# A helical minibinder against the recombinase XerC

The binder covered a surface of the Actinomycetes tyrosine recombinase XerC that ran from a cluster of basic side chains, past exposed histidines, to a hydrophobic stretch of helix. It was a 71-residue minibinder with two helices joined by a loop. Every structure and outcome here was computed, and none comes from a binding experiment.

Target sequence: MALGGDRNVHVDRDEVIGEFSRYLRLERDLSPHTVRAYLTDVGSLLDYMDGELEGLDIAVLRAWLAEQHGAGKARATLARRTACARTFTAYCHRRGWLPIDPGLLLGSAKAPRALPAVLDQQQAQAVLDAPSGDGEPKELRDQALLELLYATGVRVSELCSLDVDDVDRDRNVIRVMGKGRKERSVPFGLPALRALDRWCIHGRPLWVRAQSGPALFLGVRGGRIDAGTVRRVVHARLAQVEGAPDMGPHGLRHSAATHLLEGGADLRSVQELLGHASLNTTQIYTHVSIERLRAAYRQAHPRA

Starting binder: RREEEERELEELFRKYREKIEEFNKKYYRVKERGGDDNEDNDEVYDKISENVFRLVAEFYEEVEEIFRKYR

Co-folded model of the target and the binder:
């Protein structure tokens, strides 16, 4: 607590969140799920402000919502966060923490225009490094599907359609059937390989049933995983990463492509990737590009 | 020689970053209209992603040429 600060109404982040949590549960009687969602939203807002609650005004609220809009959040999610912001600022005003209620000005439905956002590399790493449940089948599955989505950039429908035999461990590629029955091989790296092995060896056997067939990824009842489950896993994992924008598999796929470019800007990293003959750079466009890049690197780097 | 190679790689990276940022804007524009999980937009999202991956492939082909030039 500040010693003799300049304001009588200074409140720290933890106190604000605690008081708001109590308000939502006890005075508004909201469900535990709704309370958690609102507290996540408020946490995001307070972190965005990087400071004191007294600076919370309509410009800050609009900028915060614009940033989330740029991160590609669904219209329903933005509506929820807008409602949360209005509830929060009304509460702050009633408590005397804010001299006016800036949320009253959020009544319009028009979203502010914002620059597109991409998951940054540290956030992507945090999504992929999220805690595992000590070998629980669900956690092993979720880790493997996230690693594979990020490494390969395949469509959700393609991921769901993968069979165990589509994984070629000798070449470190997966065989994917795309639109128009066009087949392609997409490479993946060691992190995805390790996650797939853990799932296939320690997780999948515990969920396999007669209806599983050859499906690589299973739901909890043993059937082939559906796209809805994959989307929920992506959203849930991103929700665990502080500061990460809410996005689905399309956003993750887009971020992965951007990160391949960023990796290419580091000459040492590119050389190391090519030296392992397992390369993430060409997953969805052509097999020819991988072969050409490998050949050029071997000629350009005597030890590659 | 290495300084020249690094300058060319940096210029190349800057060029492709700008191109990809235009597709980042397109991605967000589609998401703004229909949300991130609207399956009706899957084809549009797929086209955007395919273009970004194509740009990445072009980038690495040009990296290959630069490495070859300074062999």
């Amino acid at each position: 607590m500040a010693l003799g600060g300049d304001r009588n109404v200074h409140v720290d982040r933890d106190e604000v969140i605690g008081e708001f949590s109590r308000y939502l549960r006890l005075e508004r009687d909201l469900s535990p799920h709704t309370v958690r969602a609102y507290l996540t939203d408020v946490g995001s807002l307070l972190d965005y402000m990087d400071g004191e609650l007294e600076g919370l005004d309509i410009a800050v609220l609009r900028a915060w919502l614009a940033e989330q809009h740029g991160a590609g959040k669904a219209r329903a999610t933005l509506a929820r966060r807008t409602a949360c912001a209005r509830t929060f600022t009304a509460y702050c005003h009633r408590r005397g923490w804010l001299p006016i209620d800036p949320g009253l000005l959020l009544g319009s439905a028009k979203a502010p225009r914002a620059l597109p956002a991409v998951l940054d590399q540290q956030q992507a790493q945090a999504v992929l490094d999220a805690p595992s449940g000590d070998g629980e089948p669900k956690e092993l599955r979720d880790q493997a599907l996230l690693e594979l989505l990020y490494a390969t950039g395949v469509r959700v429908s393609e991921l769901c359609s993968l069979d165990v035999d589509d994984v070629d461990r000798d070449r470190n590629v997966i065989r994917v059937m795309g639109k128009g029955r066009k087949e392609r091989s997409v490479p993946f790296g060691l992190p995805a390989l390790r996650a797939l092995d853990r799932w296939c060896i320690h997780g999948r056997p515990l969920w396999v049933r007669a209806q599983s067939g050859p499906a690589l990824f299973l739901g909890v009842r043993g059937g082939r995983i559906d796209a809805g489950t994959v989307r929920r896993v992506v959203h849930a994992r991103l929700a665990q990463v502080e500061g990460a924008p809410d996005m689905g598999p399309h956003g993750l796929r887009h971020s992965a492509a951007t990160h391949l470019l960023e990796g290419g800007a580091d000459l040492r990293s590119v050389q190391e990737l090519l030296g392992h003959a397992s390369l993430n750079t060409t997953q969805i466009y052509t097999h020819v590009s991988i072969e050409r890049l490998r050949a050029a690197y071997r000629q350009a780097h005597p030890r590659a | 020689r290495r300084e020249e190679e690094e300058r060319e790689l940096e210029e190349l990276f800057r060029k492709y970053r700008e191109k990809i940022e235009e597709f980042n804007k397109k991605y967000y524009r589609v998401k703004e209209r229909g949300g991130d999980d609207n399956e009706d937009n899957d084809e549009v999202y797929d086209k955007i992603s395919e273009n970004v991956f194509r740009l990445v492939a072009e980038f690495y082909e040009e990296v290959e040429e630069i490495f070859r030039k300074y062999r």

Residues numbered up to 71 belong to the binder, and those above 100 to the target. Each candidate was built on the best design so far, called the template, and compared with it.

## Around target H254

The first candidate carried S49→T on the second helix, where the serine lay against R253. Computed binding went up, and this became the template. The binder settled a little differently, with T49 still against R253 and now hydrogen-bonded to H254. Threonine keeps the hydroxyl and adds a methyl group, which may have helped orient it toward the histidine.

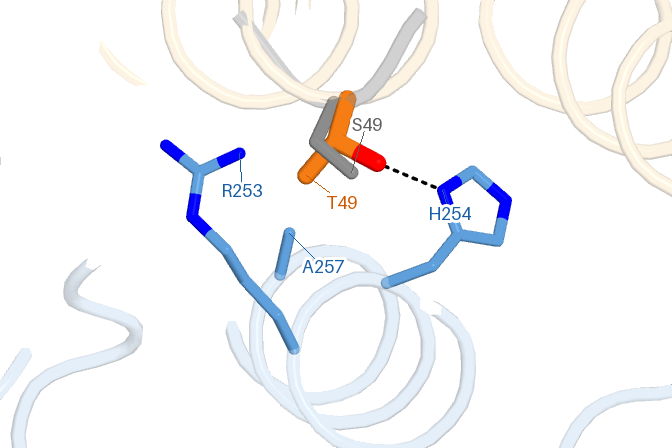
S49→T beside R253, H254 and A257, with the old side chain in gray, the new one in orange and target residues in blue. In every panel, a dashed line is a polar contact in that particular model; the text follows the consensus of the predictions, so the two can differ.

Y27→F + R29→D altered the first helix. Y27 had rested on H250, G251 and H254 and hydrogen-bonded to the G251 backbone, while R29 had no lasting contact. By the model, this candidate was more likely to bind, and both changes entered the template. F27 gave up the hydrogen bond but kept those neighbors and reached A117, while D29 stayed clear of the target. The ring therefore seemed to matter more than its hydroxyl, although the added negative charge at 29 could also have helped.

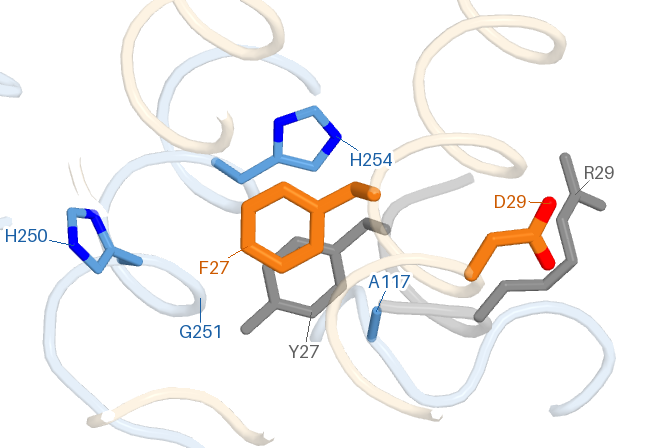
Y27→F + R29→D, shown with target A117, H250, G251 and H254.

## The hydrophobic stretch and the arginine pair

In F13→W + I48→A, the phenylalanine had leaned on L261 and the isoleucine had only grazed H254. Computed binding fell sharply. The replacements had the same partners, but the binder moved, gaining contacts with H250 and L279 while losing those of F27 with A117, Y28 with P116 and D36 with M247. The larger ring may have displaced the first helix, or alanine may have left the binder's core underfilled.

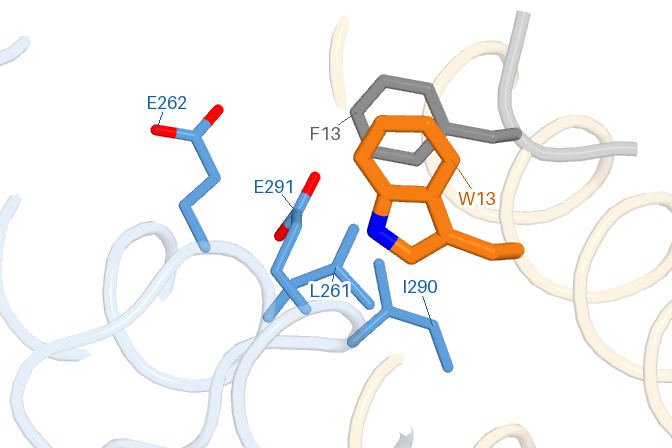
F13→W near target L261 and E262.

E50→L + F67→V replaced a glutamate that formed salt bridges with R155 and R253, and a ring that brushed Y297. The candidate was far less likely to bind, by the model, and could not be placed reliably on the target. Leucine cannot balance the charge of the arginines, a plausible cause, though the loss of the ring was not tested separately.

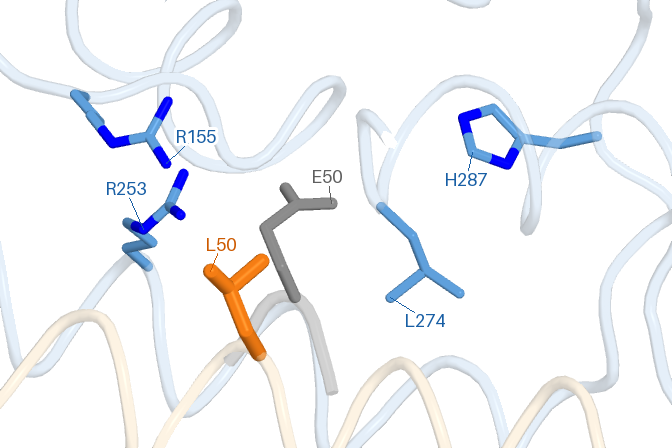
E50→L with target R155 and R253.

## The rim from D246 to H250

F27→Q + K31→R removed the ring that lay among A117, H250, G251 and H254, along with a lysine that touched M247 and hydrogen-bonded to the D246 backbone. Computed binding went down. Q27 retained only H254, and R31 stayed beside M247 but bonded to the P116 backbone instead. D36 moved onto H250 and G251, and T49 lost its close fit with H254. A flexible amide probably covered this patch less well than a ring, but the arginine may share responsibility.

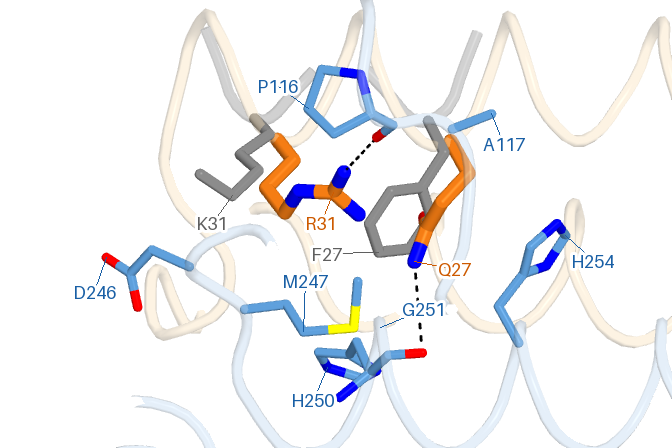
F27→Q + K31→R among target P116, A117, D246, M247, H250 and H254.

The next candidate was Y16→N + D42→S. Y16 had contacted L261, and D42 had sat against H250 and hydrogen-bonded to it. The model judged it much less likely to bind. Both shorter side chains scarcely reached their partners, and as the binder shifted toward T258, F13 left L261 while T49 and V52 lost close contact with H254. Shortening side chains at separate sites probably loosened the fit, in unknown proportions.

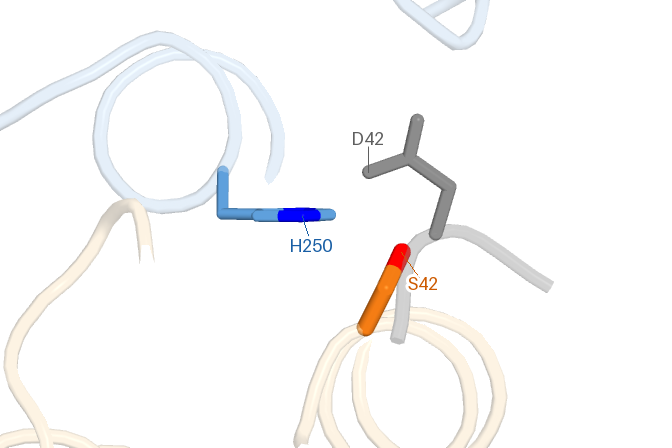
D42→S beside target H250.

K31→L alone exchanged the lysine that met D246 and M247 for a nonpolar residue. Computed binding stayed about level, and the template was kept. L31 only skimmed those residues, and contacts with P116 and A117 gave way to hydrogen bonds from D36 to the H250 and G251 backbones. The lysine's bond appeared dispensable, perhaps because the loop could compensate.

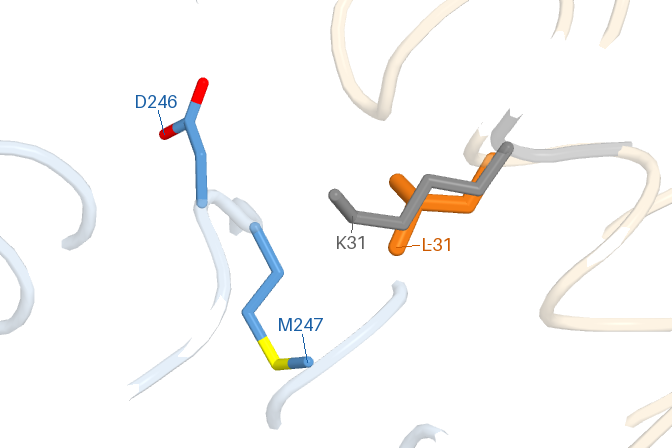
K31→L with target D246 and M247.

## Along the binder's helices

L9→Y changed a position early in the first helix that had no consistent target contact. The predicted likelihood of binding hardly moved, so the leucine stayed. Y9 lay against G264 and L267 and hydrogen-bonded to the G264 backbone. Neighboring contacts formed too, while Y28 slipped off A117. The extra contact at this edge brought no clear benefit, for reasons the structure did not reveal.

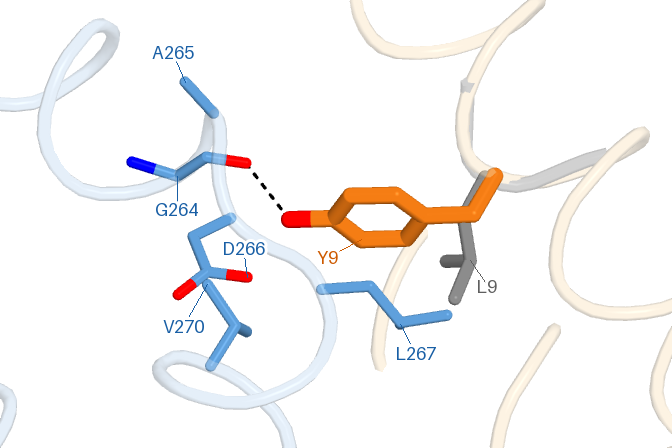
L9→Y near target G264, A265 and L267.

E5→K + E50→K reversed the charges of a glutamate with no regular partner and of the one bridging R155 and R253. Computed binding dropped steeply. K5 reached Y297, but K50 put a positive charge close to R155. Repulsion in place of salt bridges was the likeliest reason, and the binder's more positive net charge may have added to it.

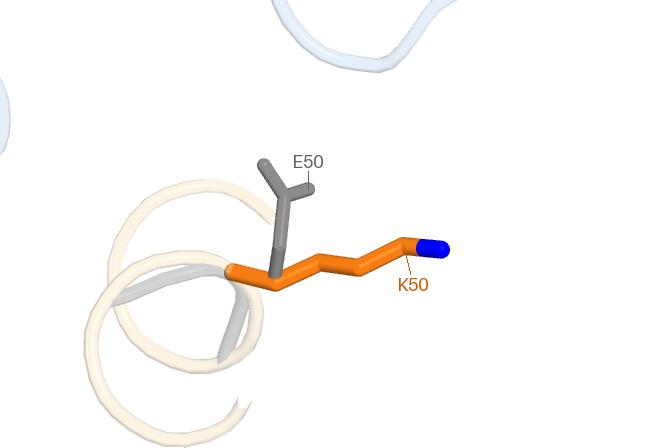
E50→K, with no target residue close enough to be drawn.

F53→Y + V56→Y enlarged side chains in the middle of the second helix. F53 had nestled among G153, R253, A257 and L260, and V56 had touched L260. This candidate was far less likely to bind, by the model. Y53 kept only A257 and L260, Y56 spread onto L261, and Y60 lost its hydrogen bond to the L260 backbone. The added bulk may have pushed the helix out of place, though neither tyrosine was tried alone.

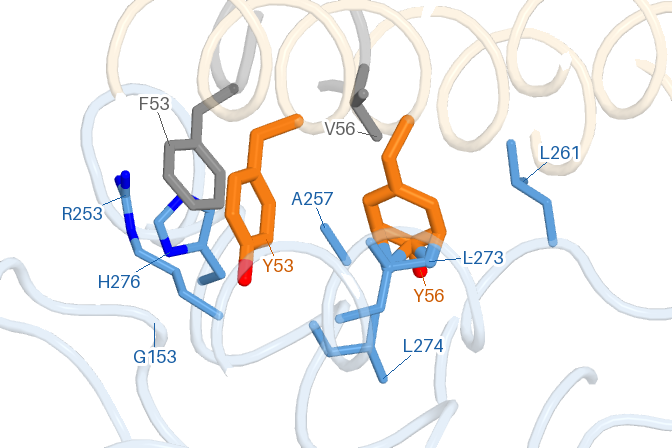
F53→Y + V56→Y with target G153, R253, A257 and L261.

K25→Q neutralized a first-helix lysine that made no persistent contact. Computed binding was essentially unchanged, and the change was not kept. Q25 also stayed off the target, consistent with a position that contributed little.

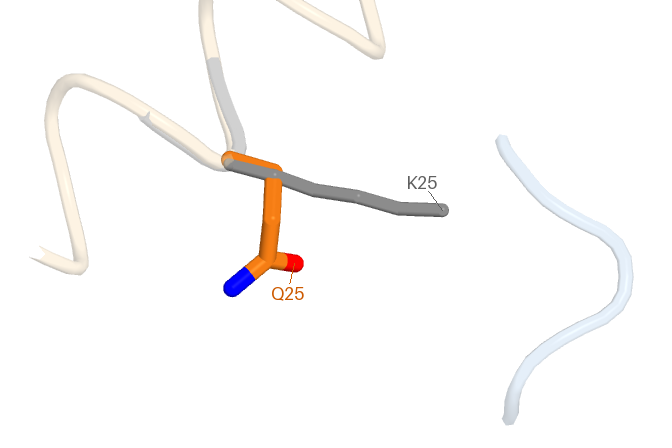
K25→Q, with no target residue near enough to appear.

## The basic surface and its neighbors

Y16→F + D46→F took the hydroxyl from the ring beside L261 and replaced an aspartate that formed salt bridges with R155, K179 and R253. Computed binding went down a long way, and no dependable arrangement of the complex emerged. Putting a nonpolar ring into that basic cluster was the more drastic change and the likelier cause, although Y16→F could not be cleared.

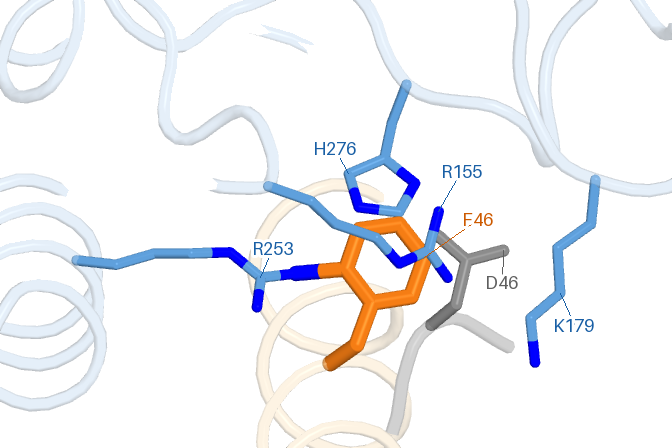
D46→F among target R155, K179 and R253.

D37→T changed a loop residue that lay against R231 and H235 and hydrogen-bonded to the histidine. By the model, the candidate was much less likely to bind, and its position on the target was uncertain. Here a single change accounted for the result. Threonine lacks the negative charge that suits these neighbors, and its branched side chain may also have disturbed the loop's shape.

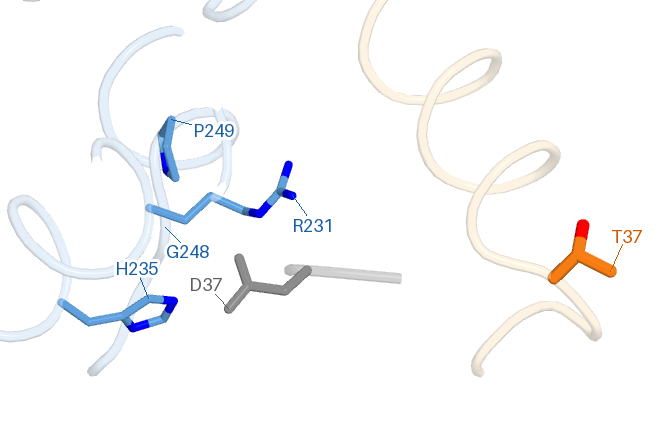
D37→T with target R231, H235, G248 and P249.

F13→Y + F53→Q made polar substitutions for the ring on L261 and the ring among G153, R253, A257 and L260. Computed binding declined. Y13 kept L261 and added A265, whereas Q53 was left with a hydrogen bond to the G153 backbone. Farther away, F27 lost A117, and D36 lost M247 and G248. That bond was probably a poor trade for the ring's nonpolar contacts, though the effect of Y13 was not isolated.

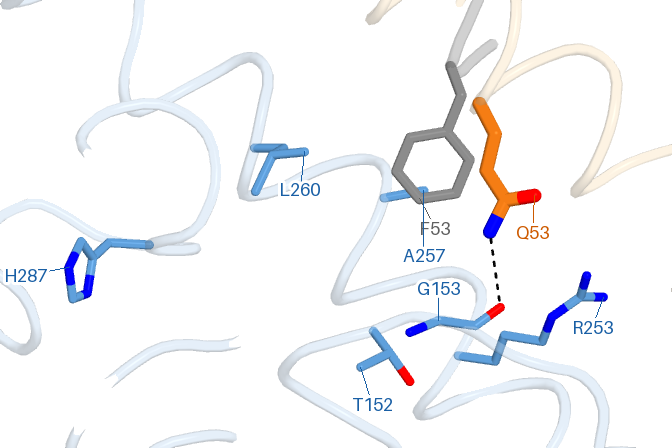
F53→Q with target G153, R253, A257 and L260.

Y16→L + E50→Q replaced the tyrosine against L261 and the glutamate paired with R155 and R253. The model found the result far less likely to bind. L16 still met L261, but Q50 made only glancing contact with the arginines. T49 and V52 lost their close fit with H254, and F59 left L261. Glutamine has nearly the shape of glutamate, which pointed to the missing charge, although every candidate that replaced Y16 had also fared badly.

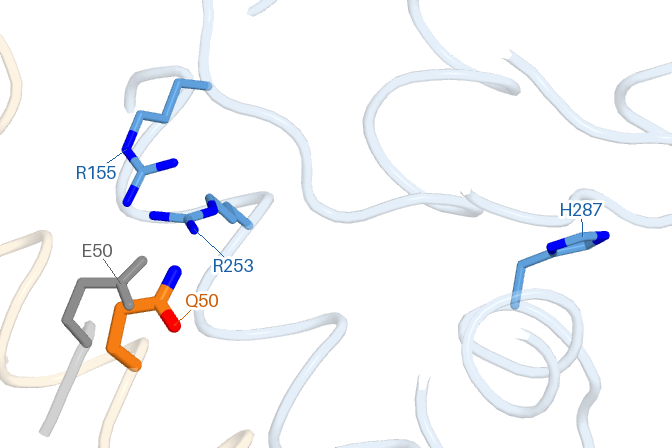
E50→Q beside target R155 and R253.

E32→M + E50→D changed a glutamate with no stable target contact and shortened the one bridging R155 and R253. Computed binding rose, and both changes were kept. M32 stayed off the target, while D50 preserved the salt bridges in a slightly adjusted complex. The shorter acid may have held its charge in place with less flexibility, but a contribution from methionine could not be excluded.

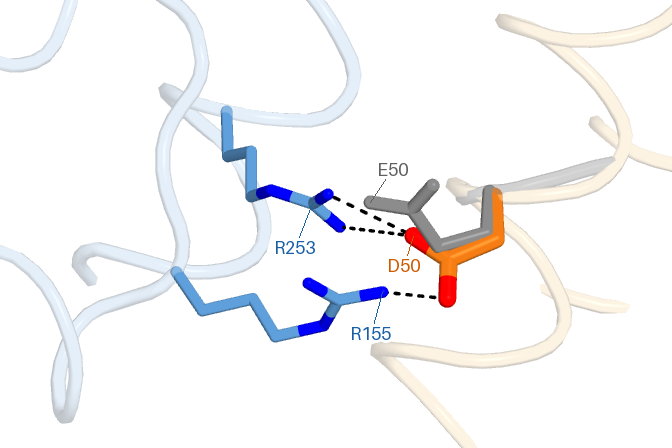
E50→D with target R155 and R253.

## The assembled interface

The best design carried Y27→F + R29→D + E32→M + S49→T + E50→D. It was far more likely to bind than the starting design, by the model, and its interface was predicted with confidence.

Final binder: RREEEERELEELFRKYREKIEEFNKKFYDVKMRGGDDNEDNDEVYDKITDNVFRLVAEFYEEVEEIFRKYR

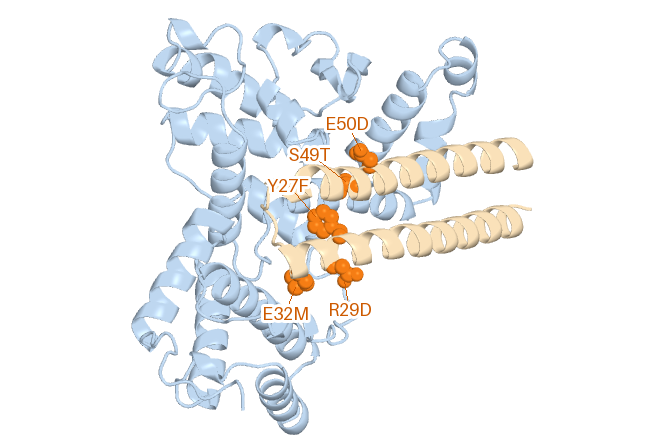
The final complex, with the target in pale blue, the binder in pale orange and side chains that differ from the start as orange spheres.

The predictions favored acids facing the target's basic surface: D37 at R231 and H235, and D46 and D50 at R155 and R253, with E39 and E43 supplying further salt bridges that went untested. The need for D37 was shown in isolation. At position 50 the evidence came from paired changes, but every candidate without an acid there fared much worse.

Around the histidines, the favored design had a ring at 27, a threonine at 49 bonded to H254, and an aspartate at 42 bonded to H250. The hydrophobic stretch from A257 to L261 was met by F13, F53, V56 and Y60. Y16 was best left alone, while positions 9, 25 and 31 each tolerated the substitution tried. The predictions argued against removing or reversing the interface acids, trading the rings at 27 and 53 for amides, and crowding the hydrophobic stretch with larger side chains.